# Nanobody design review: Shewanella pyrimidine/purine nucleoside phosphorylase

The target was pyrimidine/purine nucleoside phosphorylase from Shewanella, and the binder was a 124-residue nanobody (VHH). All structures and changes in binding were computed, not measured.

Target sequence: MELIEQVAVAKKANIYFEGKVASRSVFFSDGSKQTLGVVLPGEYEFSTSQGEIMHVTSGSFEVLLPNSSTWQAFSEGSQFELAANVSFKIRNNAIAEYCCRYL

Starting nanobody: QVQLQESGGGLVQPGSSLRLSCAASGFTFDNFAMHWVRQAPGKGPEWVSSISSDGSIINYATSVKGRFSISRDNPSKTLYLQMNSLRPEDSAVYYCARGFHGYFDLTPFLLKYRGQGTQVTVSS

Structure prediction before any mutation:
């Protein structure tokens, strides 16, 4: 079991789409942030304001990356990177989880 | 600089329809999902609907599904919300907002990436 240690944890979750996506923010002493998300089955599009690394921590996602015409599968233990100010789509047929690091 | 301007609100009777518009500038509109969020007096912001950058993914809050329709016209950089069968509980200031990655913290969002809002009041 991989742990994030010595962080402040926000007591209030980030709730999206009436709970179909929910994430928990954690804050490191240097001021950096990560979010840990749980995603119910569905299809979603998100946009970025900064660079991000999405790490799949449970289950799998199919992802339509910027400038791609095909969905790519990402399973537990894999990751993908997003530039700032782009949009991407994700979908999953079962509950999946991620850890997002902000660049 | 990101700019969003909502319009189309008004005072209407229950059962009426209204169409809200949001004019966008200062960013590549076609690259972002867009959202409608509303806030009634004394309440926190409430997500209403979202539409993906190309319009292919649409989501609605349970309270508006079947009555509201979100759409966008990317050439004119405009987002729309068609509101039918309006109820008193739909009364709020409506804001359009540019989407963020998985991060739907409405408080910073409403302060930074939204317009001034348009008032919808539904009363008998």
């Amino acid at each position: 079991m991989e742990l994030i240690e010595q962080v402040a944890v926000a007591k209030k979750a980030n709730i999206y789409f009436e709970g179909k996506v929910a994430s928990r923010s954690v804050f490191f002493s240097d001021g950096s942030k990560q979010t840990l998300g749980v995603v119910l089955p569905g299809e979603y599009e998100f946009s970025t304001s900064q660079g991000e690394i999405m790490h799949v921590t449970s289950g799998s996602f199919e992802v339509l990356l910027p400038n791609s015409s095909t969905w790519q599968a990402f399973s537990e233990g894999s990751q993908f990177e997003l530039a700032a100010n782009v949009s991407f789509k994700i979908r999953n047929n079962a509950i999946a989880e991620y850890c997002c690091r902000y660049l | 600089q990101v700019q969003l301007q909502e319009s189309g609100g008004g005072l209407v009777q229950p059962g009426s329809s209204l169409r809200l518009s949001c004019a966008a500038s200062g960013f590549t509109f076609d690259n972002f999902a867009m959202h409608w969020v509303r806030q009634a007096p004394g309440k926190g912001p409430e997500w209403v609907s979202s539409i993906s950058s190309d319009g292919s993914i649409i989501n609605y809050a349970t309270s508006v599904k079947g009555r509201f329709s979100i759409s966008r016209d990317n050439p004119s950089k405009t987002l729309y919300l068609q509101m039918n069968s309006l109820r008193p509980e739909d009364s709020a200031v409506y804001y359009c907002a540019r989407g963020f990655h998985g991060y739907f913290d409405l408080t910073p969002f409403l302060l930074k990436y939204r317009g001034q809002g348009t008032q919808v009041t539904v009363s008998s």

The site lay mostly on the target's strands. It included the stretch from Glu43 to Ser49, the aromatics Tyr16, Phe17, Tyr98 and Tyr102, and the charged Lys12, Glu18, Lys33, Glu52 and Lys89. Numbering is sequential along each chain and follows no antibody scheme. Each step mutated the best nanobody so far, called the reference.

## Step 1: Tyr103Leu and Phe104Glu

Tyr103Leu with Phe104Glu, both in CDR3, improved predicted binding. The tyrosine had contacted target Asn14 and Tyr16, whereas leucine settled against the hydrophobic Phe46, Met54 and Tyr98. Glu104 gave up phenylalanine's packing against target Tyr16, kept the backbone hydrogen bond to it, and formed a salt bridge with target Lys33. Either mutation could have helped, and both were carried forward.

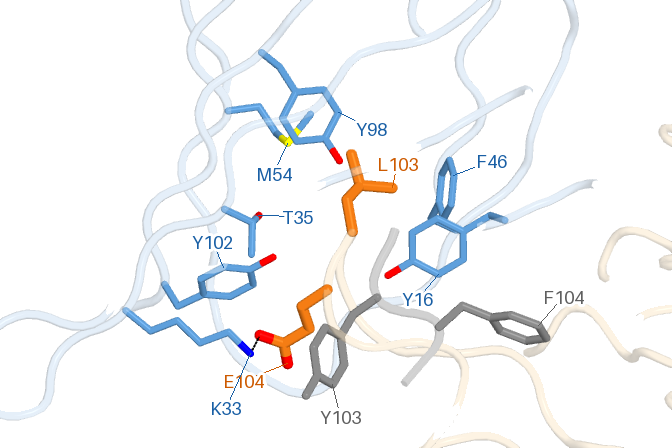
Tyr103Leu and Phe104Glu, with old side chains gray, new ones orange, and target residues including Tyr16, Lys33, Phe46 and Met54 blue. In every panel, a dashed line is a polar contact in that particular model; some don't hold up in repeat predictions, and the text doesn't count them.

## Step 2: Glu104Tyr

The Glu104Tyr variant was predicted to bind about as tightly as the reference. Tyrosine traded the salt bridge with target Lys33 for packing against Tyr16, and the backbone hydrogen bond remained. In this pose the two interactions seemed to be of similar value. The reference kept Glu104.

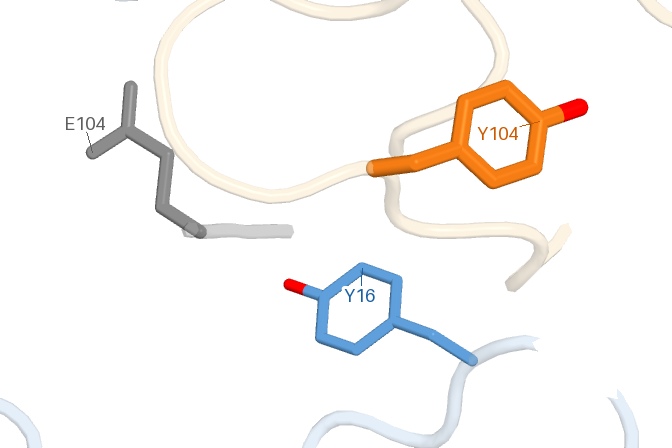
Glu104Tyr beside target Tyr16, with the old binder laid onto the new pose.

## Step 3: Ala33Asn and Ser56Thr

Modelling placed Ala33Asn with Ser56Thr above the reference. In CDR1, alanine had only grazed target Glu45, while asparagine hydrogen-bonded to the Glu45 backbone and to Ser47. An amide both donates and accepts hydrogen bonds, which suits exposed strand backbone. In CDR2, Thr56 lost serine's hydrogen bond to target Lys89.

The pose shifted, and binder His101 replaced Gly102 as the backbone partner of target Ser47. The contacts pointed toward Asn33, but neither mutation was tested alone. Both were carried forward.

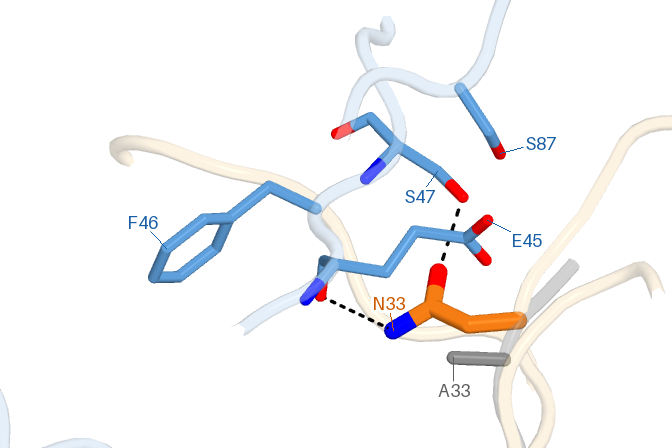
Ala33Asn with target Glu45, Phe46, Ser47 and Ser87.

## Step 4: Asn33Asp and Gly99Leu

Checked in silico, Asn33Asp with Gly99Leu looked like a large downgrade. No reliable pose emerged. Aspartate lacks the amide donor that suited the target backbone at Glu45 and Ser47, and leucine added bulk where CDR3's Gly99 had just brushed target Ser47. Either could have been responsible, and neither was kept.

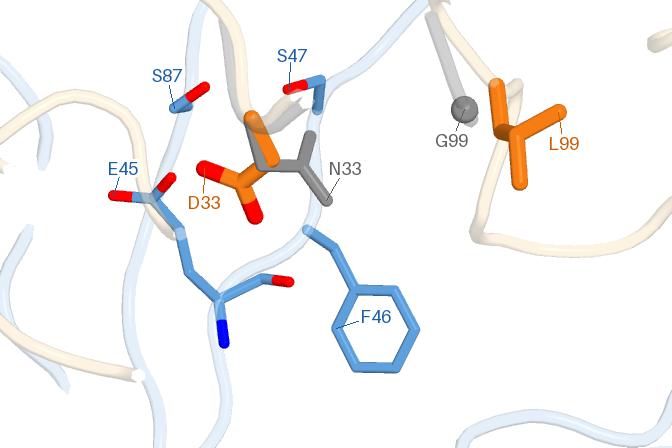
Asn33Asp and Gly99Leu laid onto the earlier pose, near target Glu45, Phe46, Ser47 and Ser87.

## Step 5: Phe32Tyr and His101Tyr

Phe32Tyr with His101Tyr weakened predicted binding. In CDR3, His101 had nestled against target Phe46, Met54 and Cys100 while hydrogen-bonding to Glu52, Tyr98 and Tyr102. Its replacement merely rested against target Ser49. In CDR1, Tyr32 lost phenylalanine's contacts with target Ser47 and Asn85. The pose moved, and binder Asn33 lost its bonds to Ser47. With losses in both loops, the cause could not be assigned, and the pair was dropped.

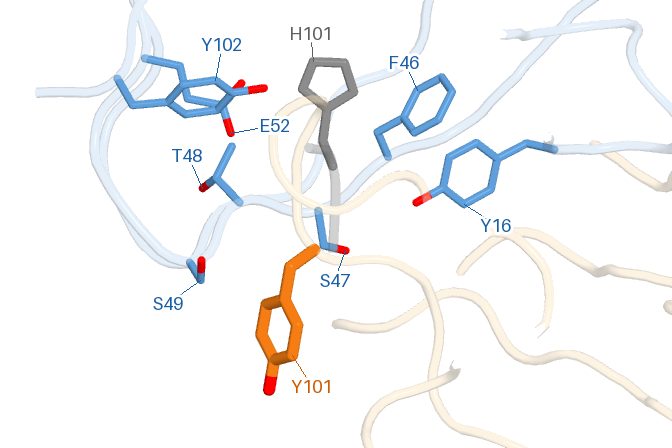
His101Tyr with target residues including Phe46, Ser47, Ser49 and Glu52.

## Step 6: His101Ile

The His101Ile variant was predicted to bind less tightly than the reference. In a shifted pose, isoleucine kept the backbone pairing with target Ser47 and lay against Tyr16 and Phe46, but it could not hydrogen-bond to Glu52, Tyr98 or Tyr102. Hydrophobic contact, including new packing by binder Leu103, apparently did not replace that polar network. His101 stayed.

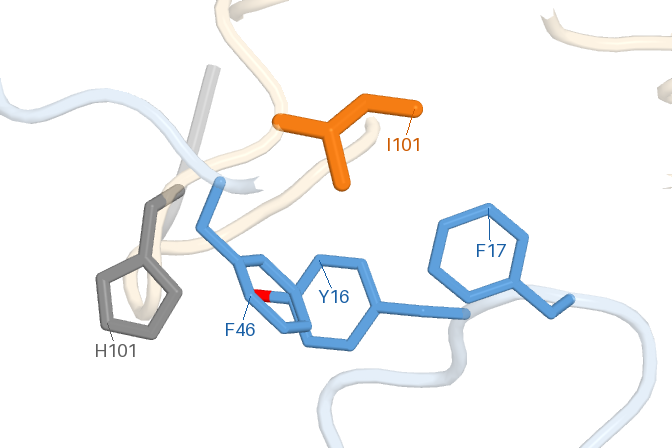
His101Ile near target Tyr16, Phe17 and Phe46, with the old binder laid onto the new pose.

## Step 7: Thr56Met

The computed ranking put Thr56Met below the reference. Threonine had made only glancing contact with target Lys89, and methionine found no lasting partner. The contacts did not explain the loss at this CDR2 position. Thr56 was retained.

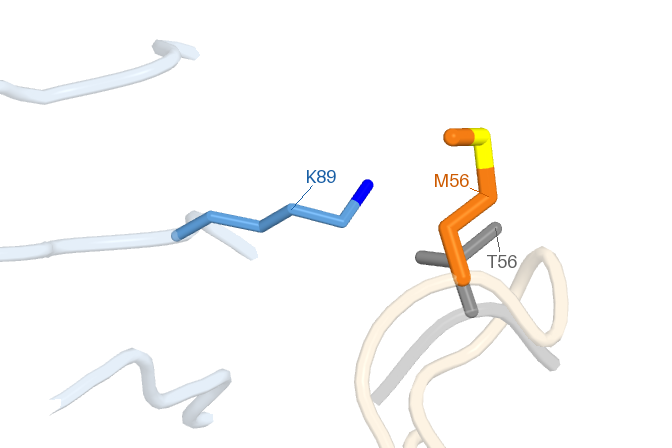
Thr56Met beside target Lys89.

## Step 8: Glu104Tyr

On the current reference, Glu104Tyr looked like a large downgrade in silico. Glu104 now lay against target Asn14 and hydrogen-bonded to Ser25, besides pairing with Lys33. Tyrosine instead lay along target Lys12 to Ile15, and the binder's Phe32 and Asn33 lost some of their contacts. The mutation was rejected.

The same change had been neutral in step 2. Glutamate had probably become more valuable in the pose adopted at step 3, so the earlier result did not transfer.

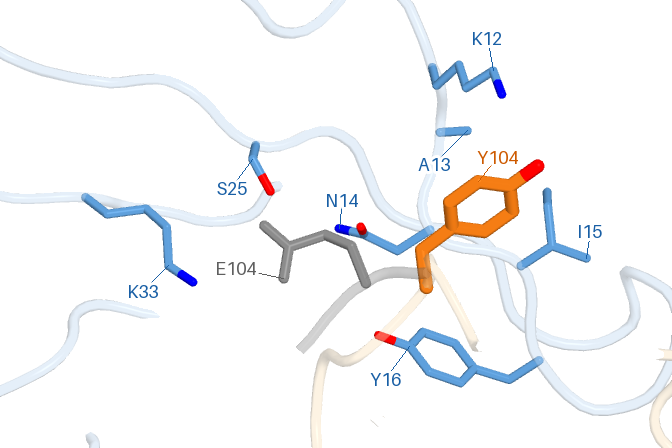
Glu104Tyr with target Lys12 to Tyr16, Ser25 and Lys33.

## Step 9: Asn33Tyr

Asn33Tyr sharply weakened predicted binding. The nanobody could no longer be placed with confidence. Alanine and asparagine had both fitted beside target Glu45, so the ring was probably too large, and it also removed the amide that had bonded to that strand. Asn33 stayed.

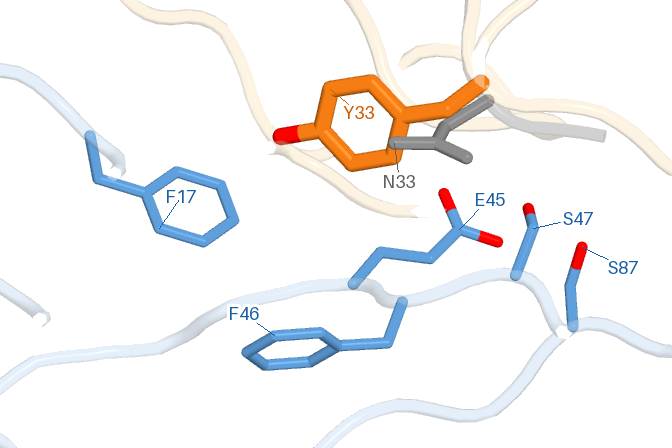
Asn33Tyr with target residues including Glu45, Phe46 and Ser47.

## Step 10: His101Tyr

The variant carrying His101Tyr alone was expected to bind less tightly than the reference. Tyrosine contacted target Tyr16 and Phe46 but made none of histidine's hydrogen bonds, and CDR1 again lost contacts. The mutation was thus unfavorable even without Phe32Tyr, and was discarded. Together with the isoleucine result, this suggested that the pocket preferred a compact polar ring.

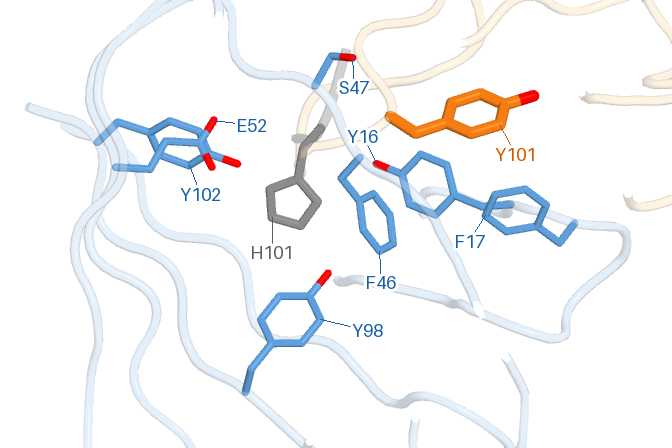
His101Tyr with target residues including Tyr16, Phe46, Glu52, Tyr98 and Tyr102.

## Step 11: Leu103Tyr and Glu104Phe

Modelling ranked Leu103Tyr with Glu104Phe, which restored the starting residues, far below the reference. Leu103 had been only lightly touching target Tyr16 and Lys33, and tyrosine held no stable contact. Phe104 skimmed target Tyr16 and lost glutamate's links to Asn14, Ser25 and Lys33. Step 8 made position 104 the likelier cause, without excluding 103. Neither mutation was kept.

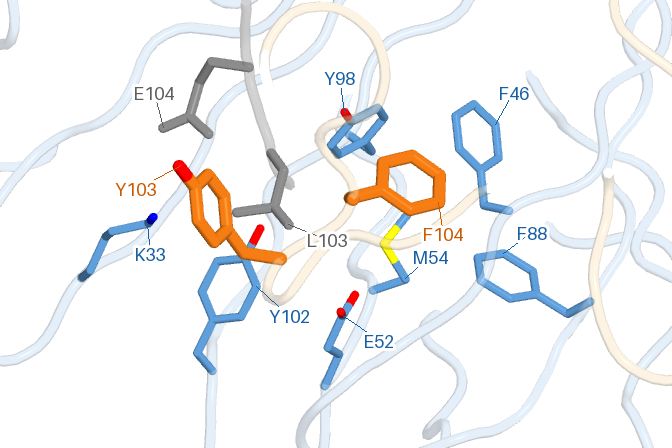
Leu103Tyr and Glu104Phe near target Lys33, Phe46, Met54 and Tyr98, with the old binder laid onto the new pose.

## Step 12: Gly102Asp

Checked in silico, Gly102Asp looked like a downgrade. This CDR3 glycine had hydrogen-bonded through its backbone to target Tyr16 and Lys33. Aspartate instead bonded to target Ser49 and leaned on target Tyr102. The new contacts apparently did not repay the lost backbone bonds, and glycine stayed.

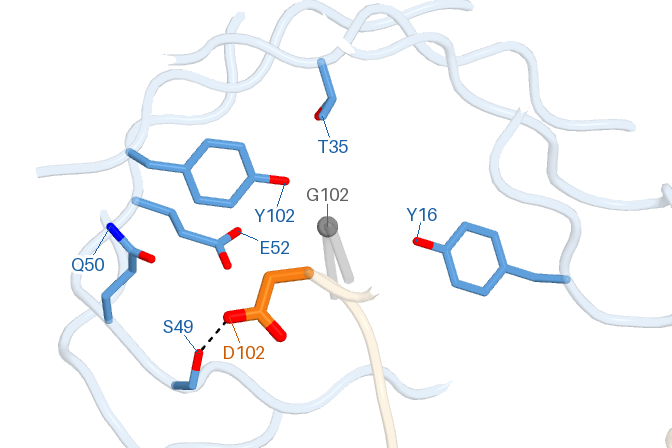
Gly102Asp with target residues including Tyr16, Ser49, Glu52 and Tyr102.

## Step 13: Glu104Arg

Glu104Arg greatly weakened modelled binding. Arginine lost the bonds to target Ser25 and Lys33 and scarcely reached Asn14. The pose shifted, costing binder Phe32 its packing and Asn33 a backbone bond. A positive side chain cannot pair with lysine, and the result supported the inference that this pose depended on an acid here. Glu104 was retained.

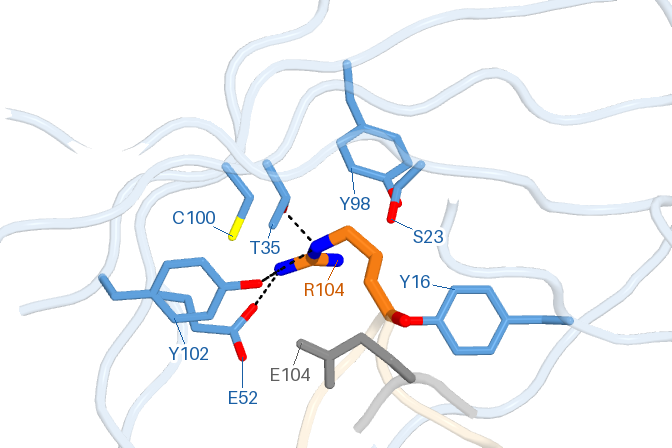
Glu104Arg with target Tyr16, Ser23, Thr35 and Glu52 among the residues drawn, and the old binder laid onto the new pose.

## Step 14: Gly102Leu

The Gly102Leu variant was predicted to bind less tightly than the reference. Leucine kept the backbone bond to target Tyr16 and reached Phe46, but lost the bond to Lys33. Binder His35 and Asn59 gained contacts, while Asn33 lost bonds to target Ser47 and His101 parted from target Met54. Since both a charged and a hydrophobic replacement fared worse, the loop probably needed glycine's small size or flexibility. The reference was unchanged.

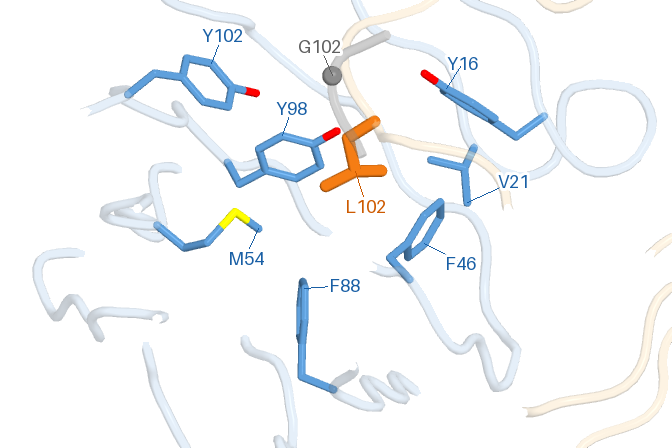
Gly102Leu with target residues including Tyr16, Phe46 and Met54.

## Step 15: Ser53His and Phe100Ser

The prediction placed Ser53His with Phe100Ser far below the reference. It gave no dependable pose. In CDR2, Ser53 had held target Glu45 through both backbone and side chain, and in CDR3, Phe100 had covered target Thr48 and Ser49. Histidine may have crowded the first contact, or serine may have left the second uncovered. The effects were not separated, and both mutations were dropped.

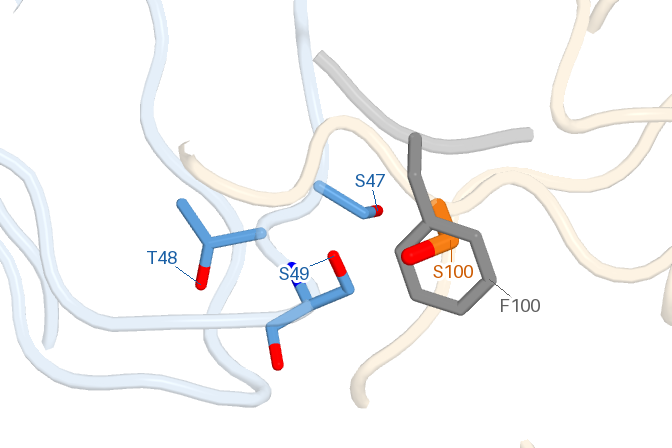
Phe100Ser laid onto the earlier pose, beside target Ser47, Thr48 and Ser49.

## Step 16: Leu106Glu

In silico, Leu106Glu looked like an upgrade. This CDR3 leucine had made no consistent contact with the target. Glutamate lay against target Lys12 and formed a salt bridge with it. The gain probably came from giving that lysine an oppositely charged partner at a position with no target contact to lose. The mutation was carried forward.

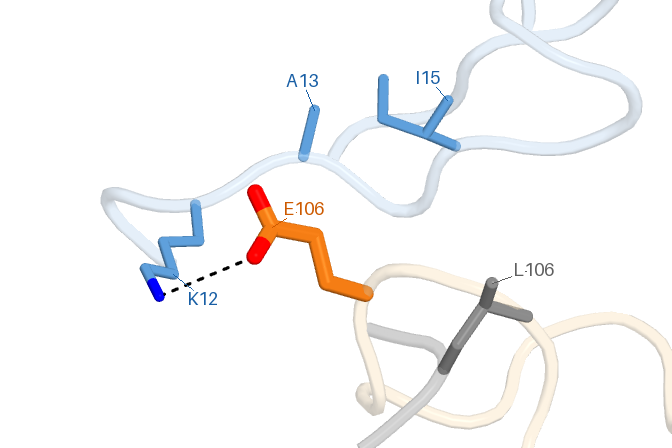
Leu106Glu near target Lys12, Ala13 and Ile15, with the old binder laid onto the new pose.

## Step 17: Asp54Tyr

Asp54Tyr severely weakened predicted binding. No trustworthy pose was found. In CDR2, Asp54 had formed a salt bridge with target Lys89 while sitting close to the like-charged Glu45. Any relief of that repulsion was apparently outweighed by the lost bridge, the added bulk, or both. Asp54 stayed.

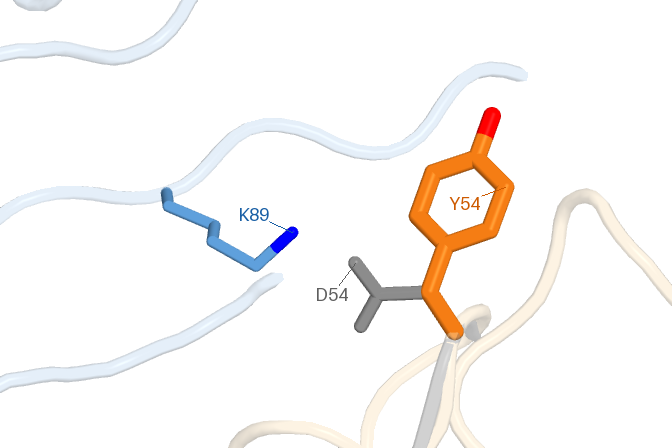
Asp54Tyr laid onto the earlier pose, beside target Lys89.

## The resulting design

The best design overall came from step 16 and carried Ala33Asn, Ser56Thr, Tyr103Leu, Phe104Glu and Leu106Glu. Its predicted binding was far better than that of the starting nanobody, and its interface was modelled with confidence.

Final nanobody: QVQLQESGGGLVQPGSSLRLSCAASGFTFDNFNMHWVRQAPGKGPEWVSSISSDGTIINYATSVKGRFSISRDNPSKTLYLQMNSLRPEDSAVYYCARGFHGLEDETPFLLKYRGQGTQVTVSS

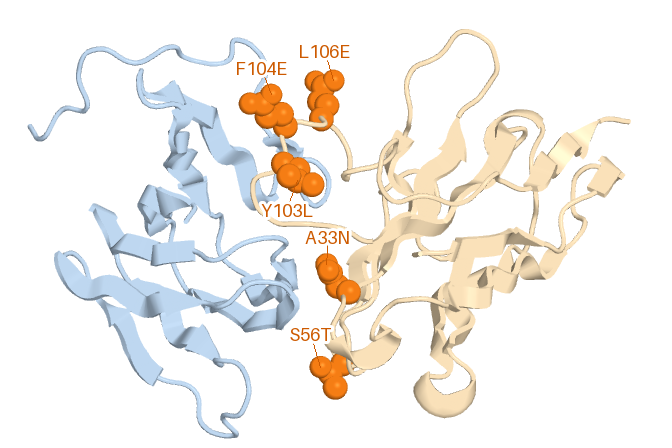
The final complex, with the target pale blue, the binder pale orange and side chains that differ from the start as orange spheres.

## What the predictions favored

The predictions favored a binder that engaged the target from Glu43 to Ser49 with all three CDRs. Binder His101 paired with the backbone of target Ser47 and placed a compact polar ring among Glu52, Tyr98 and Tyr102, with glycine preferred next to it at binder position 102. A small amide suited position 33, beside target Glu45 and Ser47.

Acidic side chains were favored opposite the target's lysines: Asp54 with Lys89, Glu106 with Lys12, and Glu104 with Lys33. The last preference depended on the pose, and that bridge was not among the final model's contacts, although replacing Glu104 had been very costly after step 3.

Binder Phe32 and Phe100 supplied aromatic packing, and Ser53 offered a small hydroxyl to target Glu45, but these were changed only in pairs. Binder Trp47, Asn59 and Thr62 met target Phe17 and Glu18, and Ile57 lay on target Glu43, Tyr44 and Lys89; none of them was varied.

The predictions argued against tyrosine at binder positions 33 and 54, methionine at 56, isoleucine or tyrosine at 101, aspartate or leucine at 102 and, in the later pose, aromatic or positive residues at 104. Trading an established set of polar bonds for new packing repeatedly lowered predicted binding.